# Refining a nanobody against an OmpR family regulator

The target is a DNA-binding response regulator of the OmpR family from Inhella, possibly a single domain of the protein.

Target sequence: MTLLSLSSADPDLSQLLQAASASGALVAHTSDPEQAQRWLDTLAPDLLLTEASLFARLRTPTCPVLNWTGDARQTRHQLQAWLPALQSSAVVTVLGDVEADLQLGVVRHRTPDGLRRQAAVPAQELRLMIALMRRAGRVVSRGELLDSVWPVHAKPLPRTVDQTVRRLRVGLQPLGLAERLRSLRGLGYRFDPL

Starting nanobody: DVQLVESGGGSVQAGGSLRLSCAASGRTSSISLMAWFRQAPGKEREFVVAIDLGTGKTSYADSVKGRFTISVDNAKDTVYLQMNSLKPEDTAVYYCAAGELRNGYLGPFQYWGLGTQVTVSS

Residues are numbered sequentially along each chain, without an antibody numbering scheme. All structures and binding effects here are computed, and only experiments could confirm them.

The site centres on a target helix running from Ala52 to Arg57, beside a strand formed by Val65 to Asn67 and loops carrying Ser8, Glu51 and Thr69. The starting nanobody covers target Ala56 with Leu33, Phe47, Pro108 and Phe109. Its Lys57 forms a salt bridge with target Glu51, while Ser59 and the backbone of Tyr60 hydrogen-bond to target Arg57. Each design modifies the baseline, meaning the best nanobody so far, and is compared with it.

## 1. Ser30Gly and Thr55Tyr

Ser30, in CDR1, has no steady contact with the target, while Thr55, in CDR2, rests against target Thr69. With both replaced, predicted binding is greatly improved, and this design becomes the baseline.

Gly30 also makes no steady contact, and Tyr55 still meets Thr69, but the nanobody shifts. In CDR3, Gly104 gains a backbone hydrogen bond with target Asn67, and Tyr105 and Leu106 reach target Leu66 and Ala52, respectively. Leu101 leaves target Ala52 and Phe55, and Pro108 also leaves Phe55. The new seating may explain the gain, though neither replacement can be credited alone.

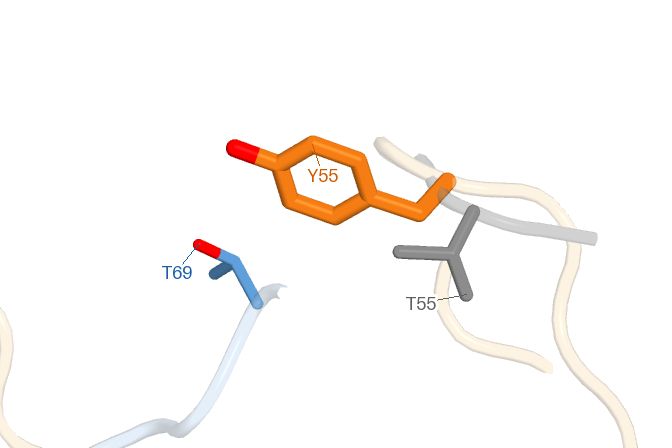
Thr55Tyr beside target Thr69, with the old side chain in gray, the new one in orange and the target in blue. These views use one predicted model apiece and draw its polar contacts as dashes; the description keeps to bonds found in a majority of the models.

## 2. Ser59Arg

Ser59, in CDR2, lies against target Ser53 and hydrogen-bonds to target Arg57. Computed binding goes down sharply with arginine here, and no reliable pose emerges. A long, positive side chain probably crowds the helix and repels Arg57.

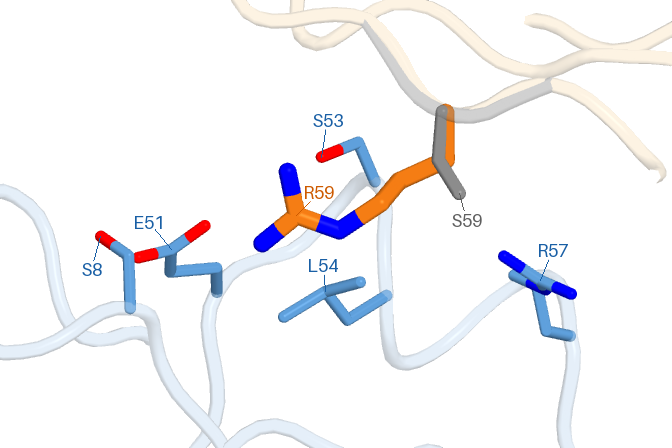
Ser59Arg overlaid on the earlier pose, near target Ser53, Leu54 and Arg57.

## 3. Ser59Ala

Alanine removes just the hydroxyl from the same serine. Predicted binding is reduced, so Ser59 stays. Ala59 still touches target Ser53 but cannot hydrogen-bond to target Arg57, suggesting that the hydroxyl is useful in this baseline.

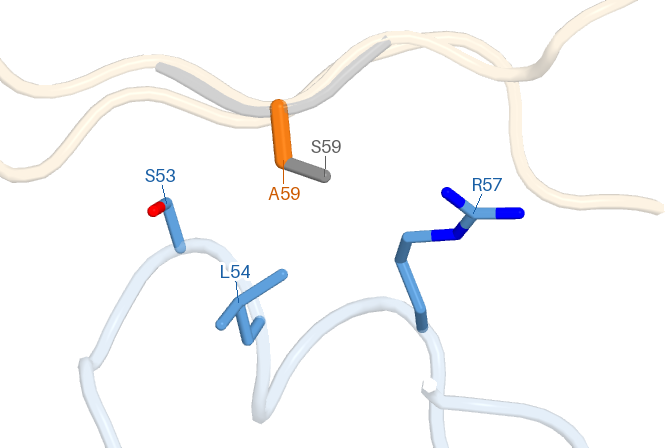
Ser59Ala in the new pose, near target Ser53, Leu54 and Arg57.

## 4. Ser59Thr and Tyr105Phe

This design adds a methyl group to Ser59 and removes the hydroxyl from CDR3 Tyr105, which lies on target Leu66. The modelled interface deteriorates markedly.

Thr59 touches target Arg57 but hydrogen-bonds to target Ser53 instead, and Phe105 spreads over target Pro64, Val65 and Leu66. The redirected bond or the missing tyrosine hydroxyl could be responsible; the broader packing evidently does not compensate.

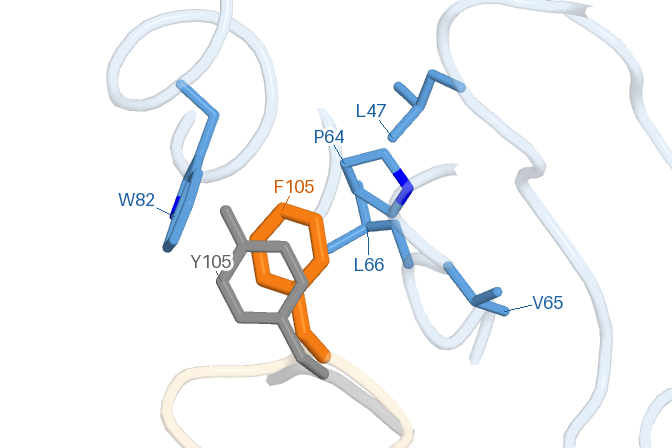
Tyr105Phe among target Leu47, Pro64, Val65, Leu66 and Trp82.

## 5. Ala50His

Ala50, in CDR2, only grazes target Ser53 and Ala56. Histidine brings a large drop in computed binding and leaves the pose uncertain. The light contact of alanine probably does not mean there is room for a ring.

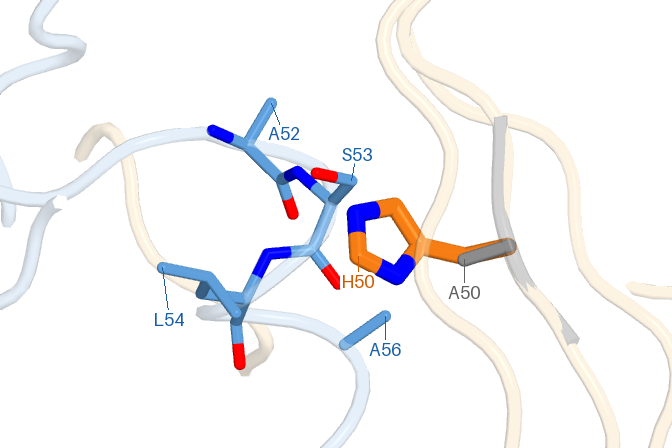
Ala50His overlaid on the earlier pose, facing target Ala52, Ser53 and Ala56.

## 6. Phe109Arg

Phe109, in CDR3, covers target Ala56. When it becomes arginine, predicted binding is strongly reduced, with no dependable pose. The methyl group of Ala56 suits a nonpolar partner and offers nothing to offset a charge buried against it.

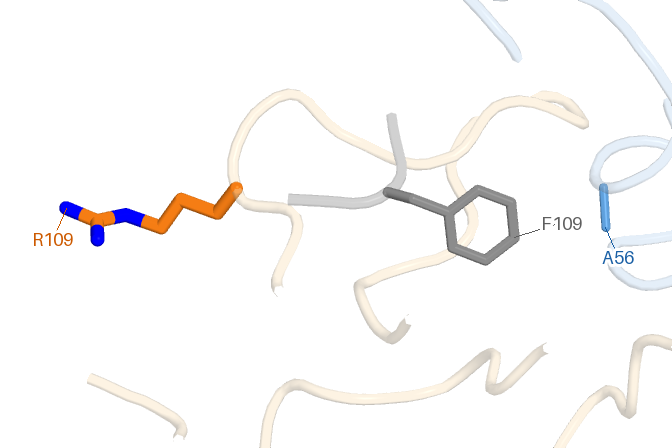
Phe109Arg overlaid on the earlier pose, beside target Ala56.

## 7. Asp52Glu and Ser59Gly

In CDR2, Asp52, which touches target Ala52, is lengthened, while Ser59 loses the side chain that bonds to target Arg57. Computed binding goes down a long way.

Glu52 finds a hydrogen bond to target Asn67, and Leu33 and Pro108 gain contacts with target Phe55 and Thr60, respectively. However, Gly59 scarcely reaches target Ser53, and Lys57 loses its hydrogen bond to target Ser8 and its packing on target Glu51. These losses around CDR2 seem to outweigh the gains.

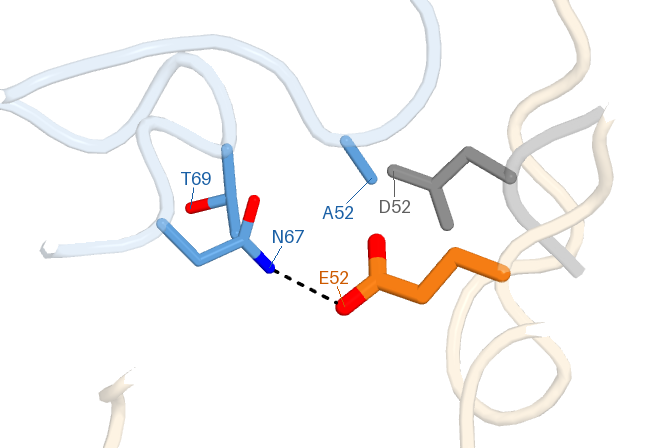
Asp52Glu near target Ala52, Asn67 and Thr69.

## 8. Ala50Tyr and Asp52Met

Both replacements face the target helix, where Ala50 brushes Ser53 and Ala56, and Asp52 meets Ala52. The modelled interface deteriorates severely, and no convincing pose remains. Tyrosine may overfill position 50, as histidine appeared to, although methionine could also contribute.

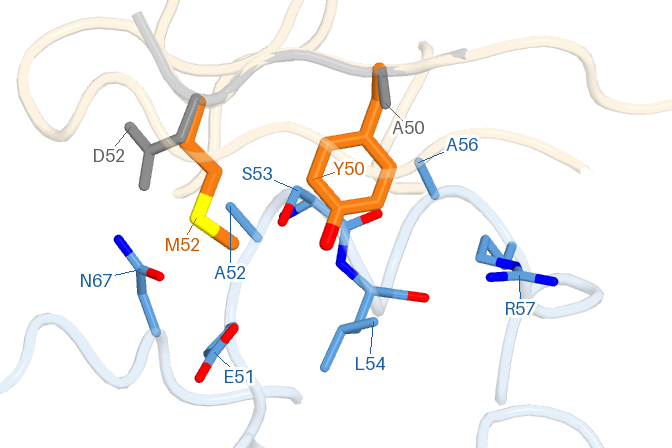
Ala50Tyr and Asp52Met overlaid on the earlier pose, along target Glu51 to Arg57.

## 9. Leu33Ile and Ser59Lys

Leu33, in CDR1, sits on target Ala52 and Ala56, and Ser59 bonds to target Arg57. Replacing both leaves predicted binding much reduced and the pose unresolved. Lysine, like arginine, would put a long, positive side chain near Arg57, but its effect cannot be separated from that of isoleucine.

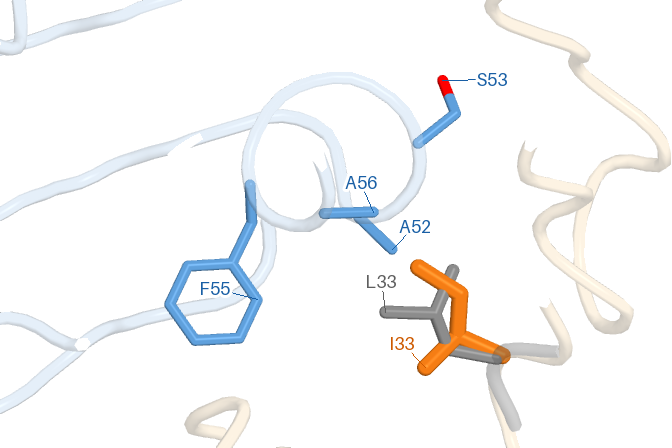
Leu33Ile overlaid on the earlier pose, near target Ala52, Phe55 and Ala56.

## 10. Gly104Pro

Gly104, in CDR3, shares a backbone hydrogen bond with target Asn67. With proline in its place, computed binding goes down steeply.

Pro104 touches target Val65, but the bond is gone. Tyr105 leaves target Leu66, Leu106 leaves target Ala52, and Lys57 no longer packs against target Glu51, while Leu101 and Pro108 return to the helix. Proline is rigid and lacks an amide hydrogen, so it probably keeps the loop from lying along the target strand.

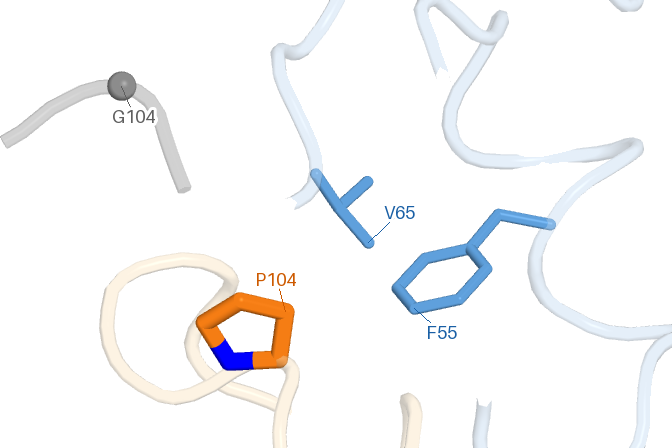
Gly104Pro in the new pose, near target Phe55 and Val65.

## 11. Leu101Ala

Leu101, in CDR3, leans on target Asn67. Shortening it makes computed binding go up, and the replacement joins the baseline.

Ala101 has no steady target contact, but Tyr55 now reaches target Gly70. Removing a bulky hydrophobic group from beside a polar asparagine may let the nanobody settle more closely.

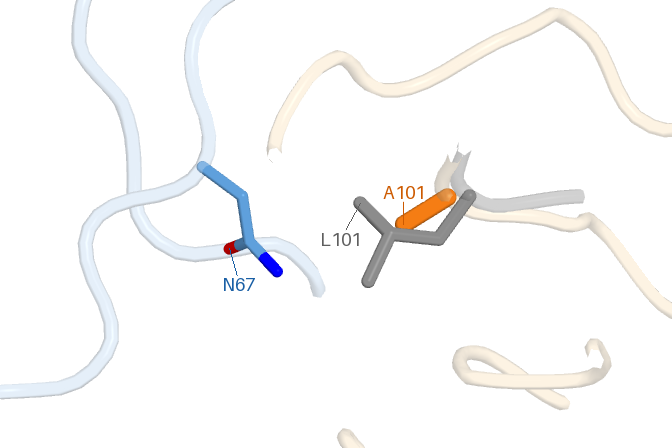
Leu101Ala beside target Asn67.

## 12. Leu33Ile and Thr58Gly

Leu33 spans target Ala52 and Ala56, whereas Thr58, in CDR2, only skims target Ser53. Predicted binding is heavily reduced by the pair.

Ile33 keeps Ala52 but loses Ala56, and Gly58 remains marginal to the interface. Branching nearer the backbone may spoil the fit at position 33, and glycine may loosen CDR2.

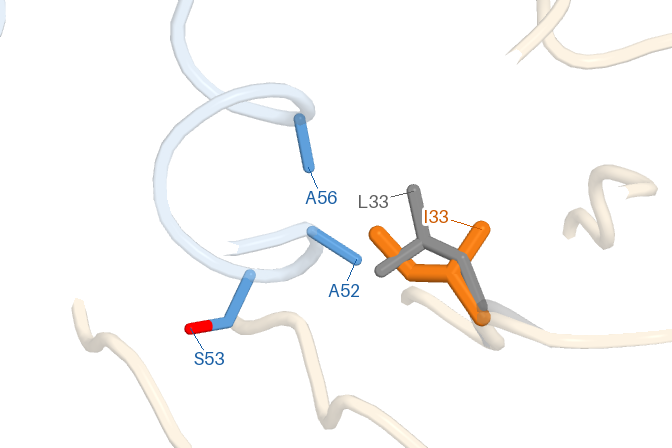
Leu33Ile in the new pose, facing target Ala52, Ser53 and Ala56.

## 13. Tyr55Leu and Ser59Asn

Tyr55 now lies across target Glu51, Thr69 and Gly70, and Ser59 still meets target Ser53 and Arg57. With leucine and asparagine, the modelled interface deteriorates substantially.

Asn59 preserves the hydrogen bond to Arg57, but Leu55 reaches only Thr69. The lost coverage is a plausible cause, though asparagine may also fit less well than serine.

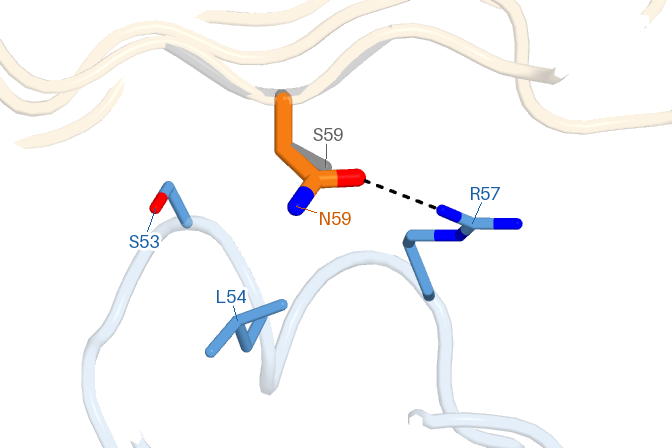
Ser59Asn in the new pose, near target Ser53, Leu54 and Arg57.

## 14. Leu33Phe and Leu106Glu

Leu33 covers target Ala52 and Ala56. Leu106, in CDR3, nestles among target Ala52, Phe55, Val65 and Asn67, and forms a backbone hydrogen bond with Val65. Computed binding goes far down when both change, and the complex has no trustworthy pose. Glutamate would bring a charge into a mostly nonpolar patch, while phenylalanine may crowd the helix.

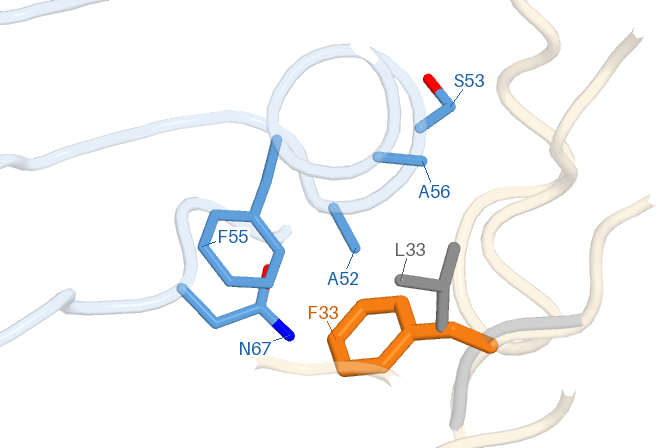
Leu33Phe overlaid on the earlier pose, near target Ala52, Phe55 and Ala56.

## 15. Tyr55Ala

This replacement alone removes the ring that spans target Glu51, Thr69 and Gly70. Predicted binding is greatly reduced, and no clear pose is found. Alanine is presumably too short to bridge these loops, which supports an important role for Tyr55 in this baseline.

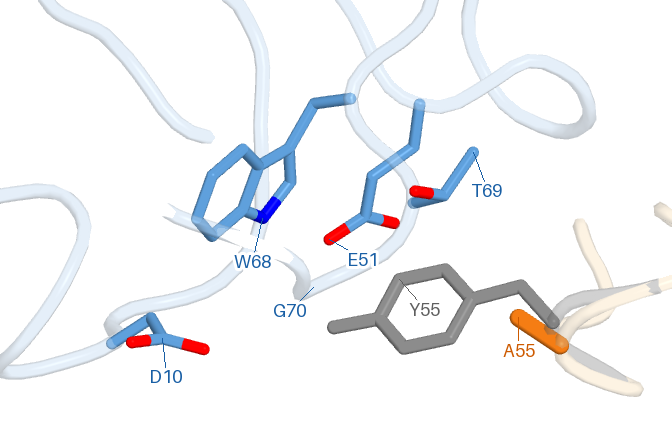
Tyr55Ala overlaid on the earlier pose, near target Glu51, Thr69 and Gly70.

## 16. Lys57Pro and Ser59Thr

Lys57, in CDR2, hydrogen-bonds to target Ser8 and pairs with target Glu51; nearby Ser59 bonds to target Arg57. The modelled interface deteriorates badly with these replacements, leaving no credible pose. Proline can make neither of the lysine's polar interactions and may distort the backbone, although threonine could share the blame.

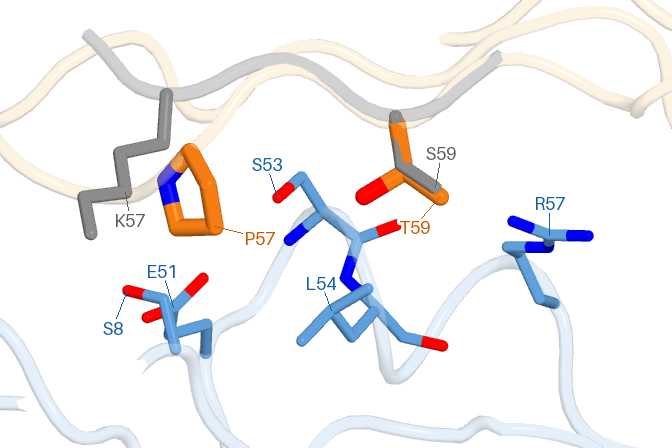
Lys57Pro and Ser59Thr overlaid on the earlier pose, near target Ser8, Glu51, Ser53 and Arg57.

## 17. Gly99Leu

Gly99, in CDR3, makes no steady contact with the target. With leucine, predicted binding is improved, and the baseline takes on this replacement.

Leu99 reaches target Phe55, a hydrophobic pairing that likely accounts for the gain. Pro108 also meets target Thr60. The design comes out ahead even though Asp52 leaves target Ala52 and framework Asp62 approaches the like charge of target Glu34.

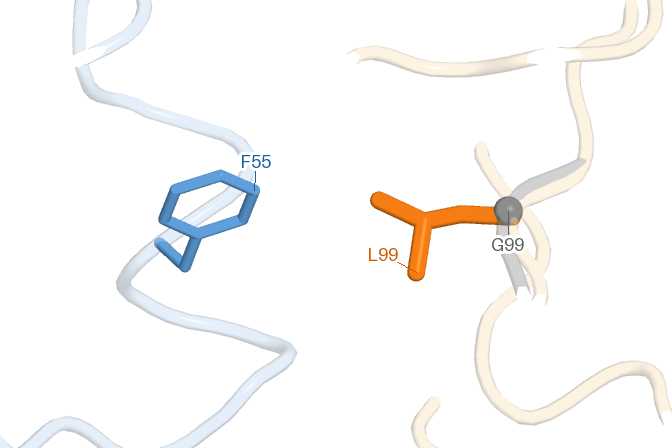
Gly99Leu in the new pose, beside target Phe55.

## 18. Ser59Pro

In this baseline, Ser59 rests on target Ser53 without its earlier hydrogen bond to target Arg57. Proline sends computed binding sharply down.

Pro59 keeps the Ser53 contact, but Tyr60 loses its backbone bond to Arg57, and Tyr55 slips off target Glu51 and Gly70. Position 59 therefore seems to matter for the shape of the surrounding backbone as well as for its own contacts.

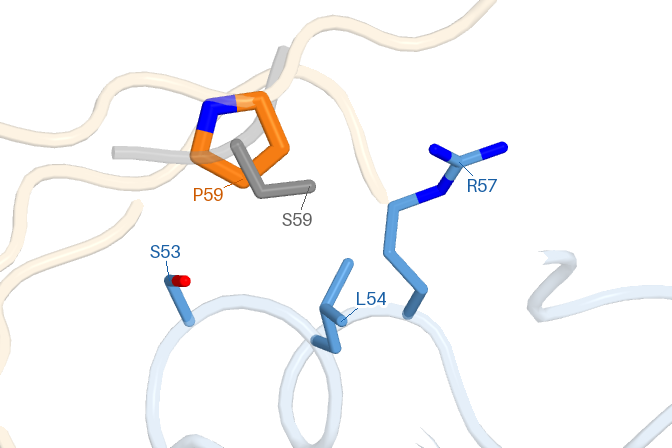
Ser59Pro near target Ser53, Leu54 and Arg57.

## The resulting nanobody

Design 17 is the best overall, carrying Ser30Gly, Thr55Tyr, Gly99Leu and Leu101Ala. Its interface is modelled with confidence, and its predicted binding is greatly improved over the start.

Final sequence: DVQLVESGGGSVQAGGSLRLSCAASGRTSGISLMAWFRQAPGKEREFVVAIDLGYGKTSYADSVKGRFTISVDNAKDTVYLQMNSLKPEDTAVYYCAALEARNGYLGPFQYWGLGTQVTVSS

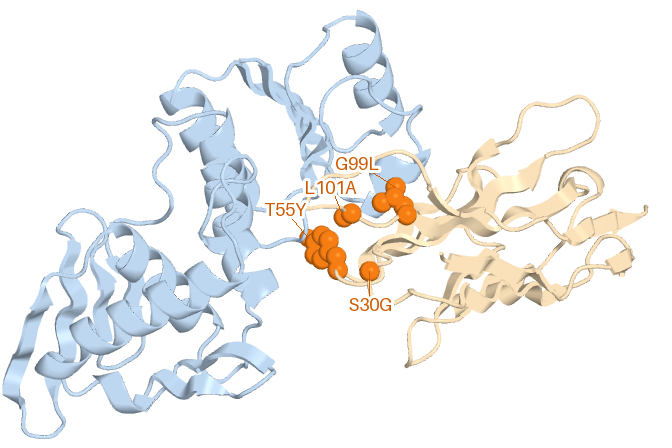
The final complex, with the target in pale blue, the nanobody in pale orange and the changed side chains as orange spheres.

## What this target wants from a binder

Over the target helix, the predictions favor well-fitted nonpolar side chains: Leu33 on Ala52, Phe47 and Phe109 on Ala56, and Leu99 and Leu106 on Phe55. Alanine is preferred at binder position 50, where rings seem not to fit, and over leucine at 101.

Along the target strand, they favor a CDR3 that pairs backbone to backbone, through Gly104 with Asn67 and Leu106 with Val65. Between these, Tyr105 covers target Pro64 to Leu66 and hydrogen-bonds to target Trp82.

In CDR2, they favor the broad ring of Tyr55 across target Glu51, Thr69 and Gly70, the positive charge of Lys57 by target Glu51 and Ser8, and a small serine at 59, beside the backbone bond from Tyr60 to target Arg57.

The models argue against shrinking Tyr55, placing charges on the nonpolar patch, bringing a positive side chain toward target Arg57, or putting proline at 59 or 104. They favor new contacts when the backbone pairing and the hold of CDR2 survive.